# Sequence changes in a minibinder against Mediator subunit 21

The target is Mediator of RNA polymerase II transcription subunit 21 from Zymoseptoria tritici.

Target sequence: MDITDAPRTPPEADEREQYSQCVALIGERMFDDAVLLLRNLVAELEGRDRNAIPSKEFMLQEIGALRLLVHGLEGLGRDEEARRKEEEVEMKQLQLELMG

Starting binder sequence: MSPLERLKRKRLREINAEAVSYEEAPLELLSDIILVAIKKLDRAKSLEEVERIVAQFEEVFAILDAGENEENFEKVREKLKEIAAS

The two are predicted to dock like this:
């Protein structure tokens, strides 16, 4: 059976769809699952930033995903991890301001 | 699950689905929308209060329907501050 690549079609899970899935899991109080997906989403977004010219749009996407991750960690009661991630958000917000 | 909790989950899914439809909106703004919605809906104590909260987010989406641009993103940010404070 021939399985033909369709490289022109984006992957099923784009950033907004993954984000929607993470919010749905948070709404269902499935914080463990939400945090796992959010760590993957953040890693994907940060990887794209390294491979391209930094932009305000990329930074805003990373900040949005990180803020959801902070929420998920707080939902698990992992407050020290949530604080460390919130510090990352603050550093990215400062970086965003310096990009003018 | 209680009827109140069922309505909260349904409305949050609807708010999320609409928020992500604004493809030019920054993800950070969409995160702000969803996080405020979660906080408000979690504290709602009646079906009537849930519907009032949903109406506030309909106003948010009306701003984005008028245009996905920097001016309107700022209007959404201001509206979200009002919702969070109410």
């Amino acid at each position: 059976m021939d399985i033909t690549d369709a490289p022109r079609t984006p992957p099923e899970a784009d950033e907004r769809e993954q984000y929607s899935q993470c919010v749905a899991l948070i709404g269902e109080r499935m914080f463990d699952d939400a945090v796992l997906l959010l760590r993957n989403l953040v890693a994907e977004l940060e990887g794209r930033d390294r491979n391209a010219i930094p932009s305000k749009e990329f930074m805003l996407q990373e900040i949005g995903a990180l803020r959801l991750l902070v929420h998920g960690l707080e939902g698990l009661g992992r407050d020290e991890e949530a604080r460390r991630k919130e510090e990352e958000v603050e550093m990215k917000q400062l970086q965003l301001e310096l990009m003018g | 699950m209680s009827p109140l909790e069922r309505l909260k989950r349904k409305r949050l899914r609807e708010i999320n689905a609409e928020a992500v439809s604004y493809e030019e909106a920054p993800l950070e703004l969409l995160s702000d929308i969803i996080l405020v919605a979660i906080k408000k809906l979690d504290r709602a104590k009646s079906l009537e209060e849930v519907e009032r909260i949903v109406a506030q987010f309909e106003e948010v989406f009306a701003i984005l329907d008028a245009g996905e641009n920097e001016e309107n993103f700022e209007k959404v940010r201001e509206k979200l501050k009002e919702i969070a404070a109410s």

None of these binders has been made or assayed, so all structures and binding effects are predictions.

## E23->D/D32->Y/L35->Q

E23->D/D32->Y/L35->Q is predicted to impair binding severely relative to the starting binder. In binder helix 2, Y32 loses the salt bridge from D32 to target R67, and Q35 touches only R67, whereas leucine also reaches target L68 and H71. In the preceding loop, position 23 loses its backbone hydrogen bond to target R16. Lost charge pairing and nonpolar contact may both contribute. The starting binder remains the parent, the best design so far and the basis for further changes.

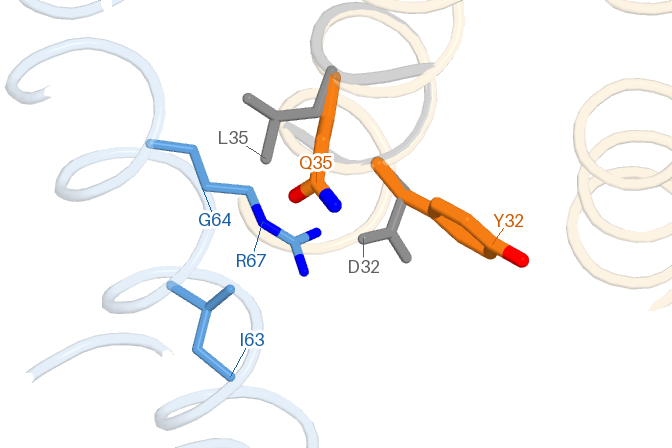
L35->Q/D32->Y near target I63, G64 and R67, with the parent laid onto the new pose; old side chains are gray, new ones orange and target residues blue. Only one of the repeated predictions is pictured each time, with dashes for its possible hydrogen bonds; the text goes by what most predictions agree on, which may be fewer bonds.

## N16->H/L35->A

With N16->H/L35->A, computed binding goes down sharply. In the parent, N16 on helix 1 hydrogen bonds to target S20 and lies against V23, while L35 covers target R67, L68 and H71. Alanine is probably too short to cover that patch, but the new complex cannot be modelled reliably, and neither change is kept.

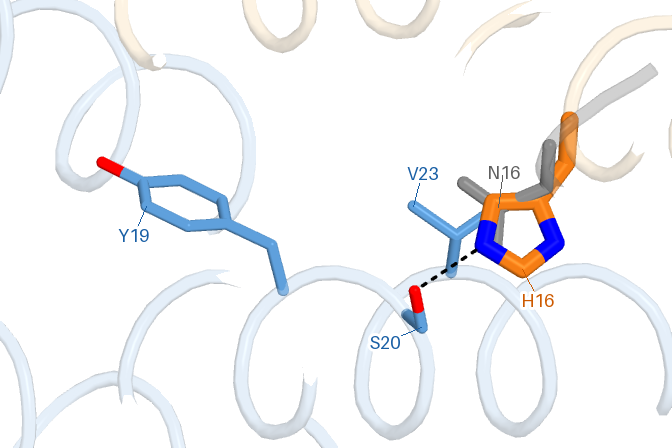
N16->H beside target Y19, S20 and V23.

## S31->W/D32->Y

The S31->W/D32->Y design is expected to be a much weaker binder. The parent's S31 fits between target Y19 and G64, hydrogen bonding to both. Glycine lets a neighbouring helix approach closely, so tryptophan plausibly crowds this spot, and Y32 lacks the charge that pairs with target R67. The design's placement is too uncertain to confirm either effect.

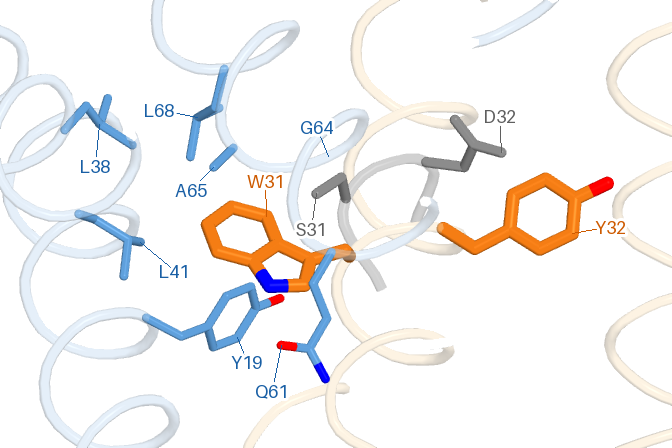
S31->W/D32->Y with target Y19, Q61, G64, A65 and L68.

## S31->K/D32->P

Predicted binding is far weaker with S31->K/D32->P, and no dependable binding geometry emerges. Lysine puts a long, charged chain where serine sits close to target Y19 and G64. Proline removes the acidic partner of target R67 and, lacking a backbone amide hydrogen, may also distort binder helix 2.

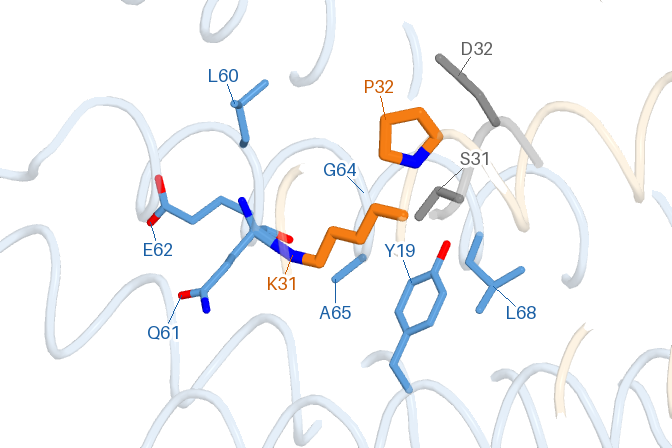
S31->K/D32->P near target Y19, Q61, G64 and L68.

## N16->M/I34->W

N16->M/I34->W is predicted to destabilize the complex greatly. Binder M16 still touches target V23 but gives up asparagine's hydrogen bonds to target S20. Binder W34 meets target Y19 and V23, as isoleucine does, so its bulk brings no new partners. The cost could come from the lost polar contacts, a poorly fitting indole ring, or both.

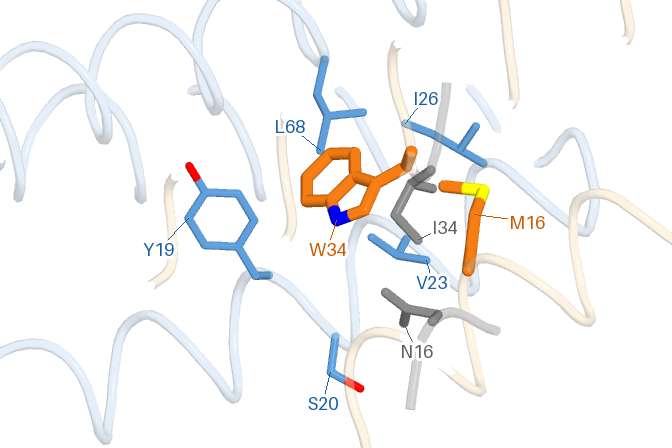
N16->M/I34->W with target Y19, S20, V23, I26 and L68.

## L27->T/E28->M/I38->V

Computed binding drops steeply for L27->T/E28->M/I38->V. In the parent, L27 rests against target Y19 and Q61, E28 contacts target L60 and pairs with R67, and I38 only grazes target I26 and H71. A smaller side chain at 27 and a missing charge at 28 may loosen the start of helix 2, though the new contacts cannot be assigned with confidence.

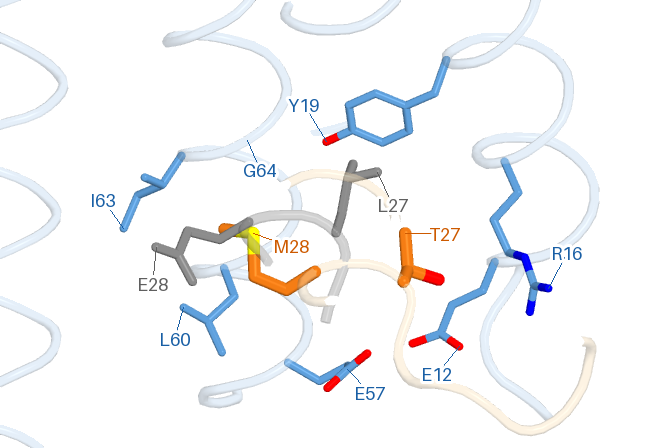
L27->T/E28->M among target R16, Y19, L60, I63 and G64.

## L27->T/D32->W

L27->T/D32->W is expected to give a far weaker binder. Threonine offers less nonpolar surface than leucine to target Y19 and Q61, and tryptophan cannot replace the salt bridge to target R67. These explanations rest on the parent's contacts, since it is unclear how this design sits on the target. The parent is still the starting binder.

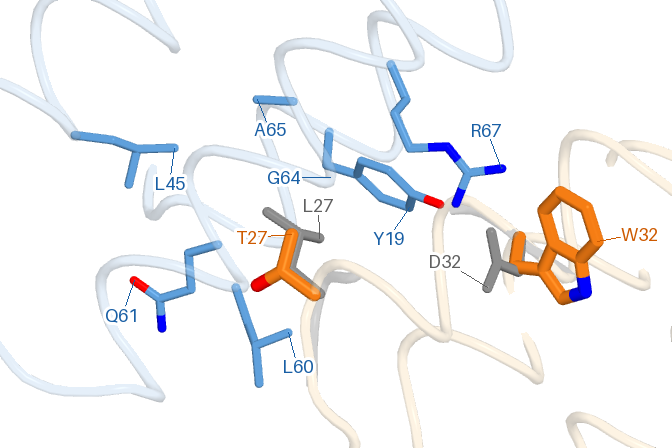
L27->T/D32->W laid onto the parent's pose, near target Y19, Q61 and R67.

## L27->F/I34->T

L27->F/I34->T is predicted to improve binding greatly. Binder F27 keeps leucine's contacts with target Y19 and Q61 and extends to E15 and R16, suggesting that the aromatic ring fills this space better. Binder T34 stays against target Y19 and V23 and adds a hydrogen bond to Y19.

Elsewhere, binder L30 gains contact with target R16, I38 with target I26, and D42 with target H71. Some contacts disappear, including that of binder L35 with target H71. The gain cannot be divided between the two changes, and both pass into the new parent.

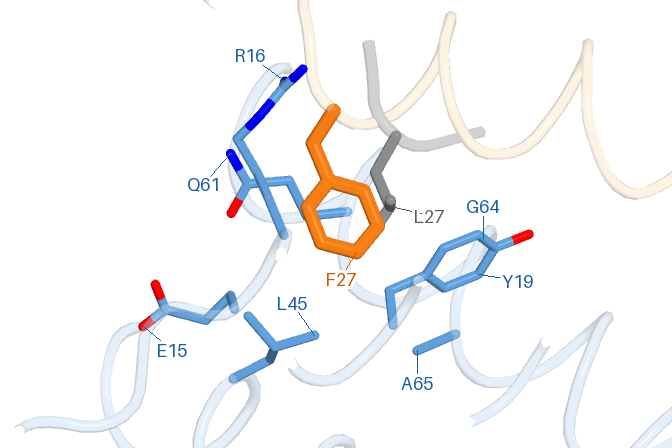
L27->F surrounded by target E15, R16, Y19, L45 and Q61.

## E5->R/S31->F

With E5->R/S31->F, predicted binding is much weaker than the new parent's. Binder E5 forms a salt bridge with target R29, and arginine turns this into a close pairing of positive charges. Binder F31 adds contacts with target Q61 and A65, but the backbone hydrogen bond to target Y19 is lost. Repulsion, crowding or both probably outweigh the added surface.

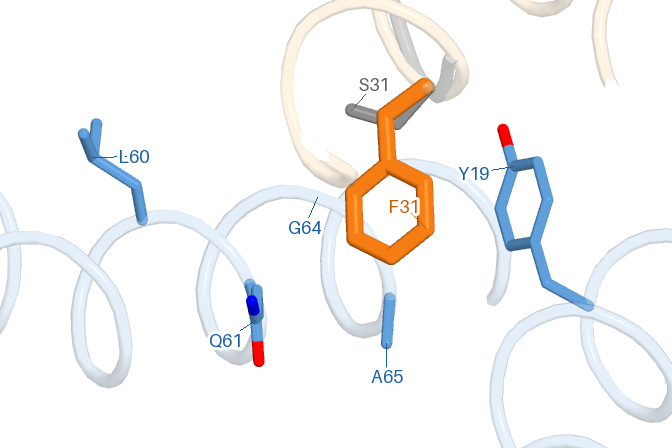
S31->F beside target Y19, L60, Q61, G64 and A65.

## L12->H/N16->Q/E28->Q

L12->H/N16->Q/E28->Q sends computed binding far down. Binder H12 loses leucine's contact with target V23 and merely brushes G27. Binder Q16 reaches target V23 and A24 without hydrogen bonding to S20, and binder R9 loses its salt bridge to target E28. Binder Q28 retains contact with target L60, so the visible losses lie mostly along helix 1.

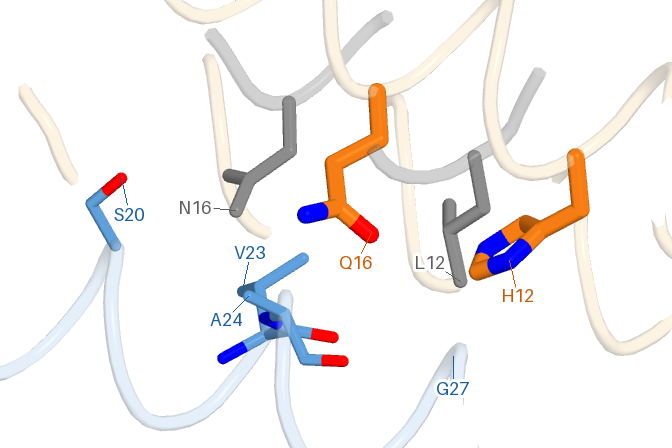
L12->H/N16->Q facing target S20, V23, A24 and G27.

## E5->P/E28->N

The E5->P/E28->N design is expected to be a weaker binder, and the parent is retained. Binder P5 loses the salt bridge to target R29, while N28 still lies against target L60. The missing charge pair, or proline's disturbance of helix 1, could explain the decline, though a cost at position 28 is not excluded.

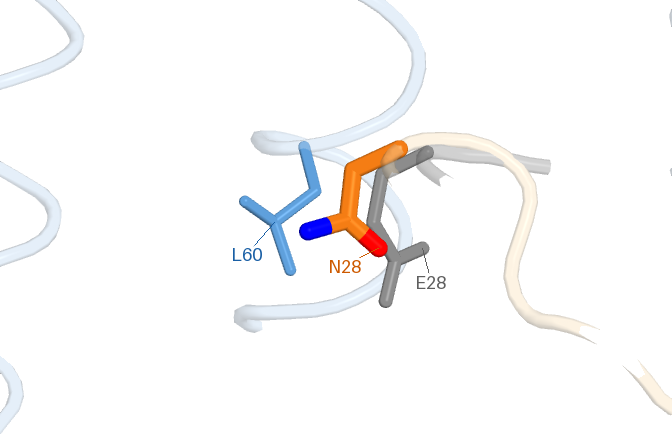
E28->N next to target L60.

## N16->L/T34->I/V54->A

N16->L/T34->I/V54->A is predicted to stabilize the complex greatly and becomes the parent. Binder L16 gives up the hydrogen bonds to target S20, and the restored I34 gives up threonine's hydrogen bond to target Y19. Both present nonpolar side chains to target V23. The binder shifts, bringing V20 against target Y19 and V23, and P26 against target L60.

A better hydrophobic fit around target V23 may more than repay the lost hydrogen bonds. Position 54, in binder helix 3, has no persistent target contact before or after, so contacts do not reveal its role.

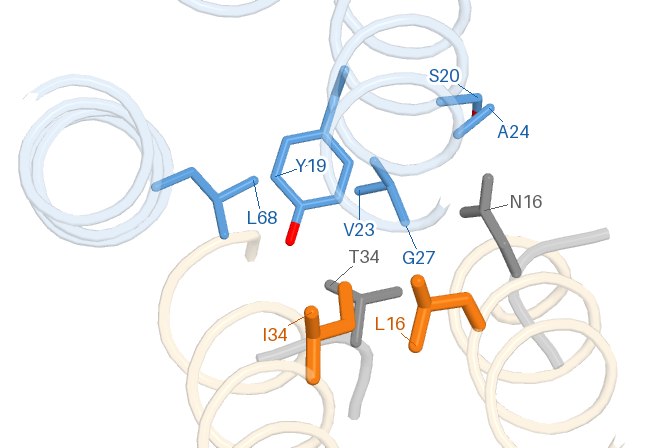
N16->L/T34->I with target Y19, S20, V23 and L68.

## E5->D/R9->Y/I34->F

Predicted binding is far weaker for E5->D/R9->Y/I34->F. Binder Y9 replaces an arginine close to the like-charged target R29 and hydrogen bonds to target E28. Binder F34 reaches beyond target V23 to I26 and L68, while D5 loses only a marginal contact with target R29. These mostly favorable-looking contacts do not explain the result. Binder V20 does lose target Y19, and F27 its backbone hydrogen bond to target Q61, so added bulk may disturb the neighbouring fit.

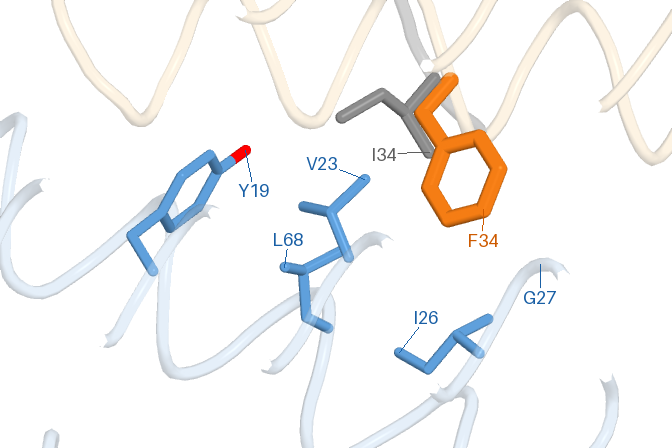
I34->F among target Y19, V23, I26, G27 and L68.

## E5->A/R13->A

Computed binding is essentially unchanged by E5->A/R13->A, which is not carried forward. The alanines remove the faint contact of binder E5 with target R29 and the salt bridge from binder R13 to target E28. Binder R9 now pairs with target E28, which may compensate.

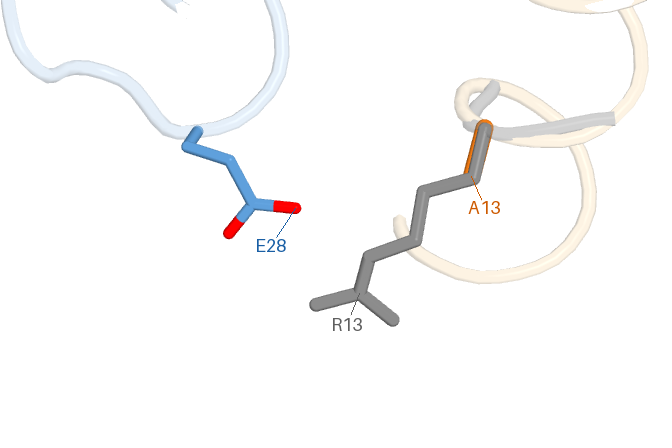
R13->A opposite target E28.

## R9->Q/S31->Y

R9->Q/S31->Y is predicted to impair binding heavily, leaving the bound arrangement uncertain. Glutamine removes a positive charge near target R29, which seems unlikely to be so costly. Tyrosine replaces a serine that hydrogen bonds to target Y19 and the G64 backbone and touches L68. Crowding at 31 would fit the tryptophan, lysine and phenylalanine designs as well, although each includes a second change.

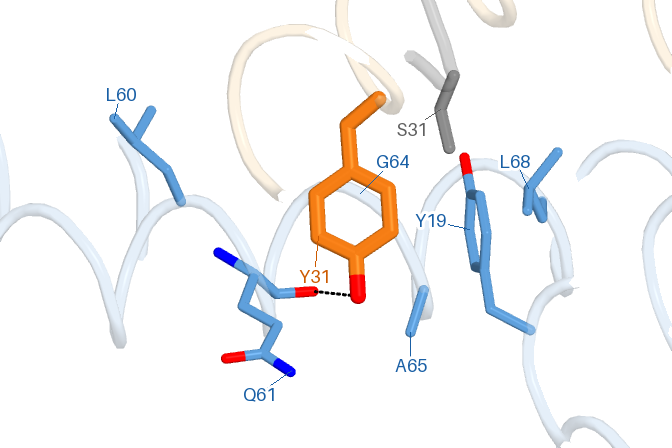
S31->Y near target Y19, Q61, G64, A65 and L68.

## R13->A/L30->F

R13->A/L30->F is expected to make a much weaker binder. Binder A13 loses the salt bridge to target E28, while F30 keeps leucine's contact with target Y19 and adds R16. The binder shifts, and despite some new contacts elsewhere, its V20 comes away from target Y19, S20 and V23. Because R13->A is tolerated alongside E5->A, the larger ring at 30 is the likelier cause.

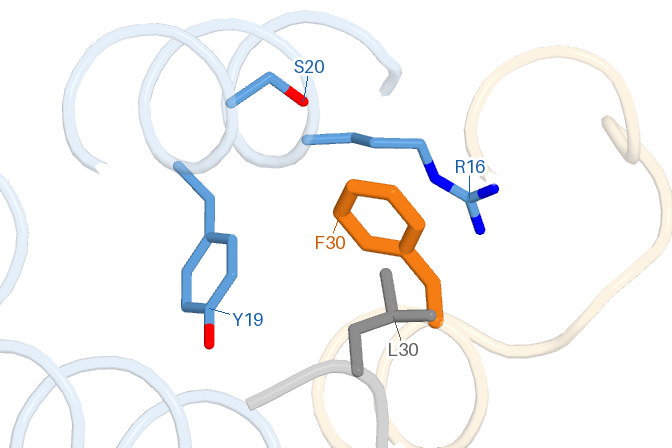
L30->F beside target R16, Y19 and S20.

## Final design: N16->L/L27->F/V54->A

The best design differs from the start by N16->L/L27->F/V54->A, position 34 having returned to isoleucine. Its predicted binding is much stronger than the starting binder's, and its interface is modelled with confidence.

Final binder sequence: MSPLERLKRKRLREILAEAVSYEEAPFELLSDIILVAIKKLDRAKSLEEVERIAAQFEEVFAILDAGENEENFEKVREKLKEIAAS

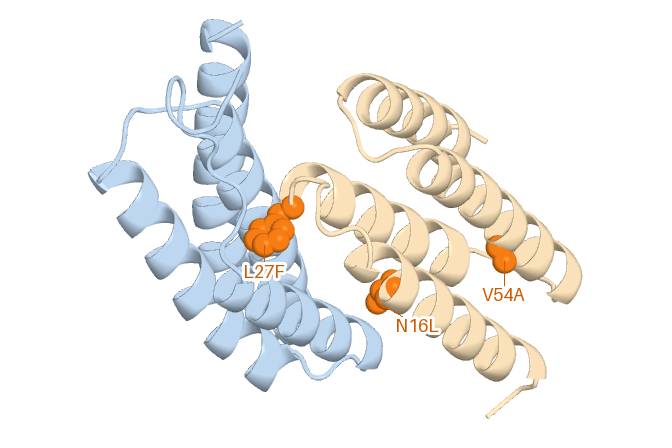
The whole final complex, with the target pale blue, the binder pale orange and side chains that differ from the start as orange spheres.

## What the predictions favor

The predictions favor a largely nonpolar face on binder helices 1 and 2. Aromatic F27 sits among target P11, R16, Y19, L45, Q61 and G64. Aliphatic L16, V20, L30 and I34 cover target Y19 and V23, and L35 covers target R67, L68 and H71. A small, hydrogen-bonding serine at 31 suits the close approach to target Y19 and G64, while acidic D32 pairs with target R67. Binder E28 lies against target L60 and I63. The charges at binder positions 5 and 13 appear dispensable in the final design, where R9 can pair with target E28.

The predictions disfavor designs with large residues at 31, aromatic rings at 30 or 34, threonine at 27, alanine or glutamine at 35, no acid at 32, or proline in the contacting helices. Every design combines changes, so these preferences are inferred. They point to side chains matched in size to each site, since touching more of the target does not by itself raise computed binding.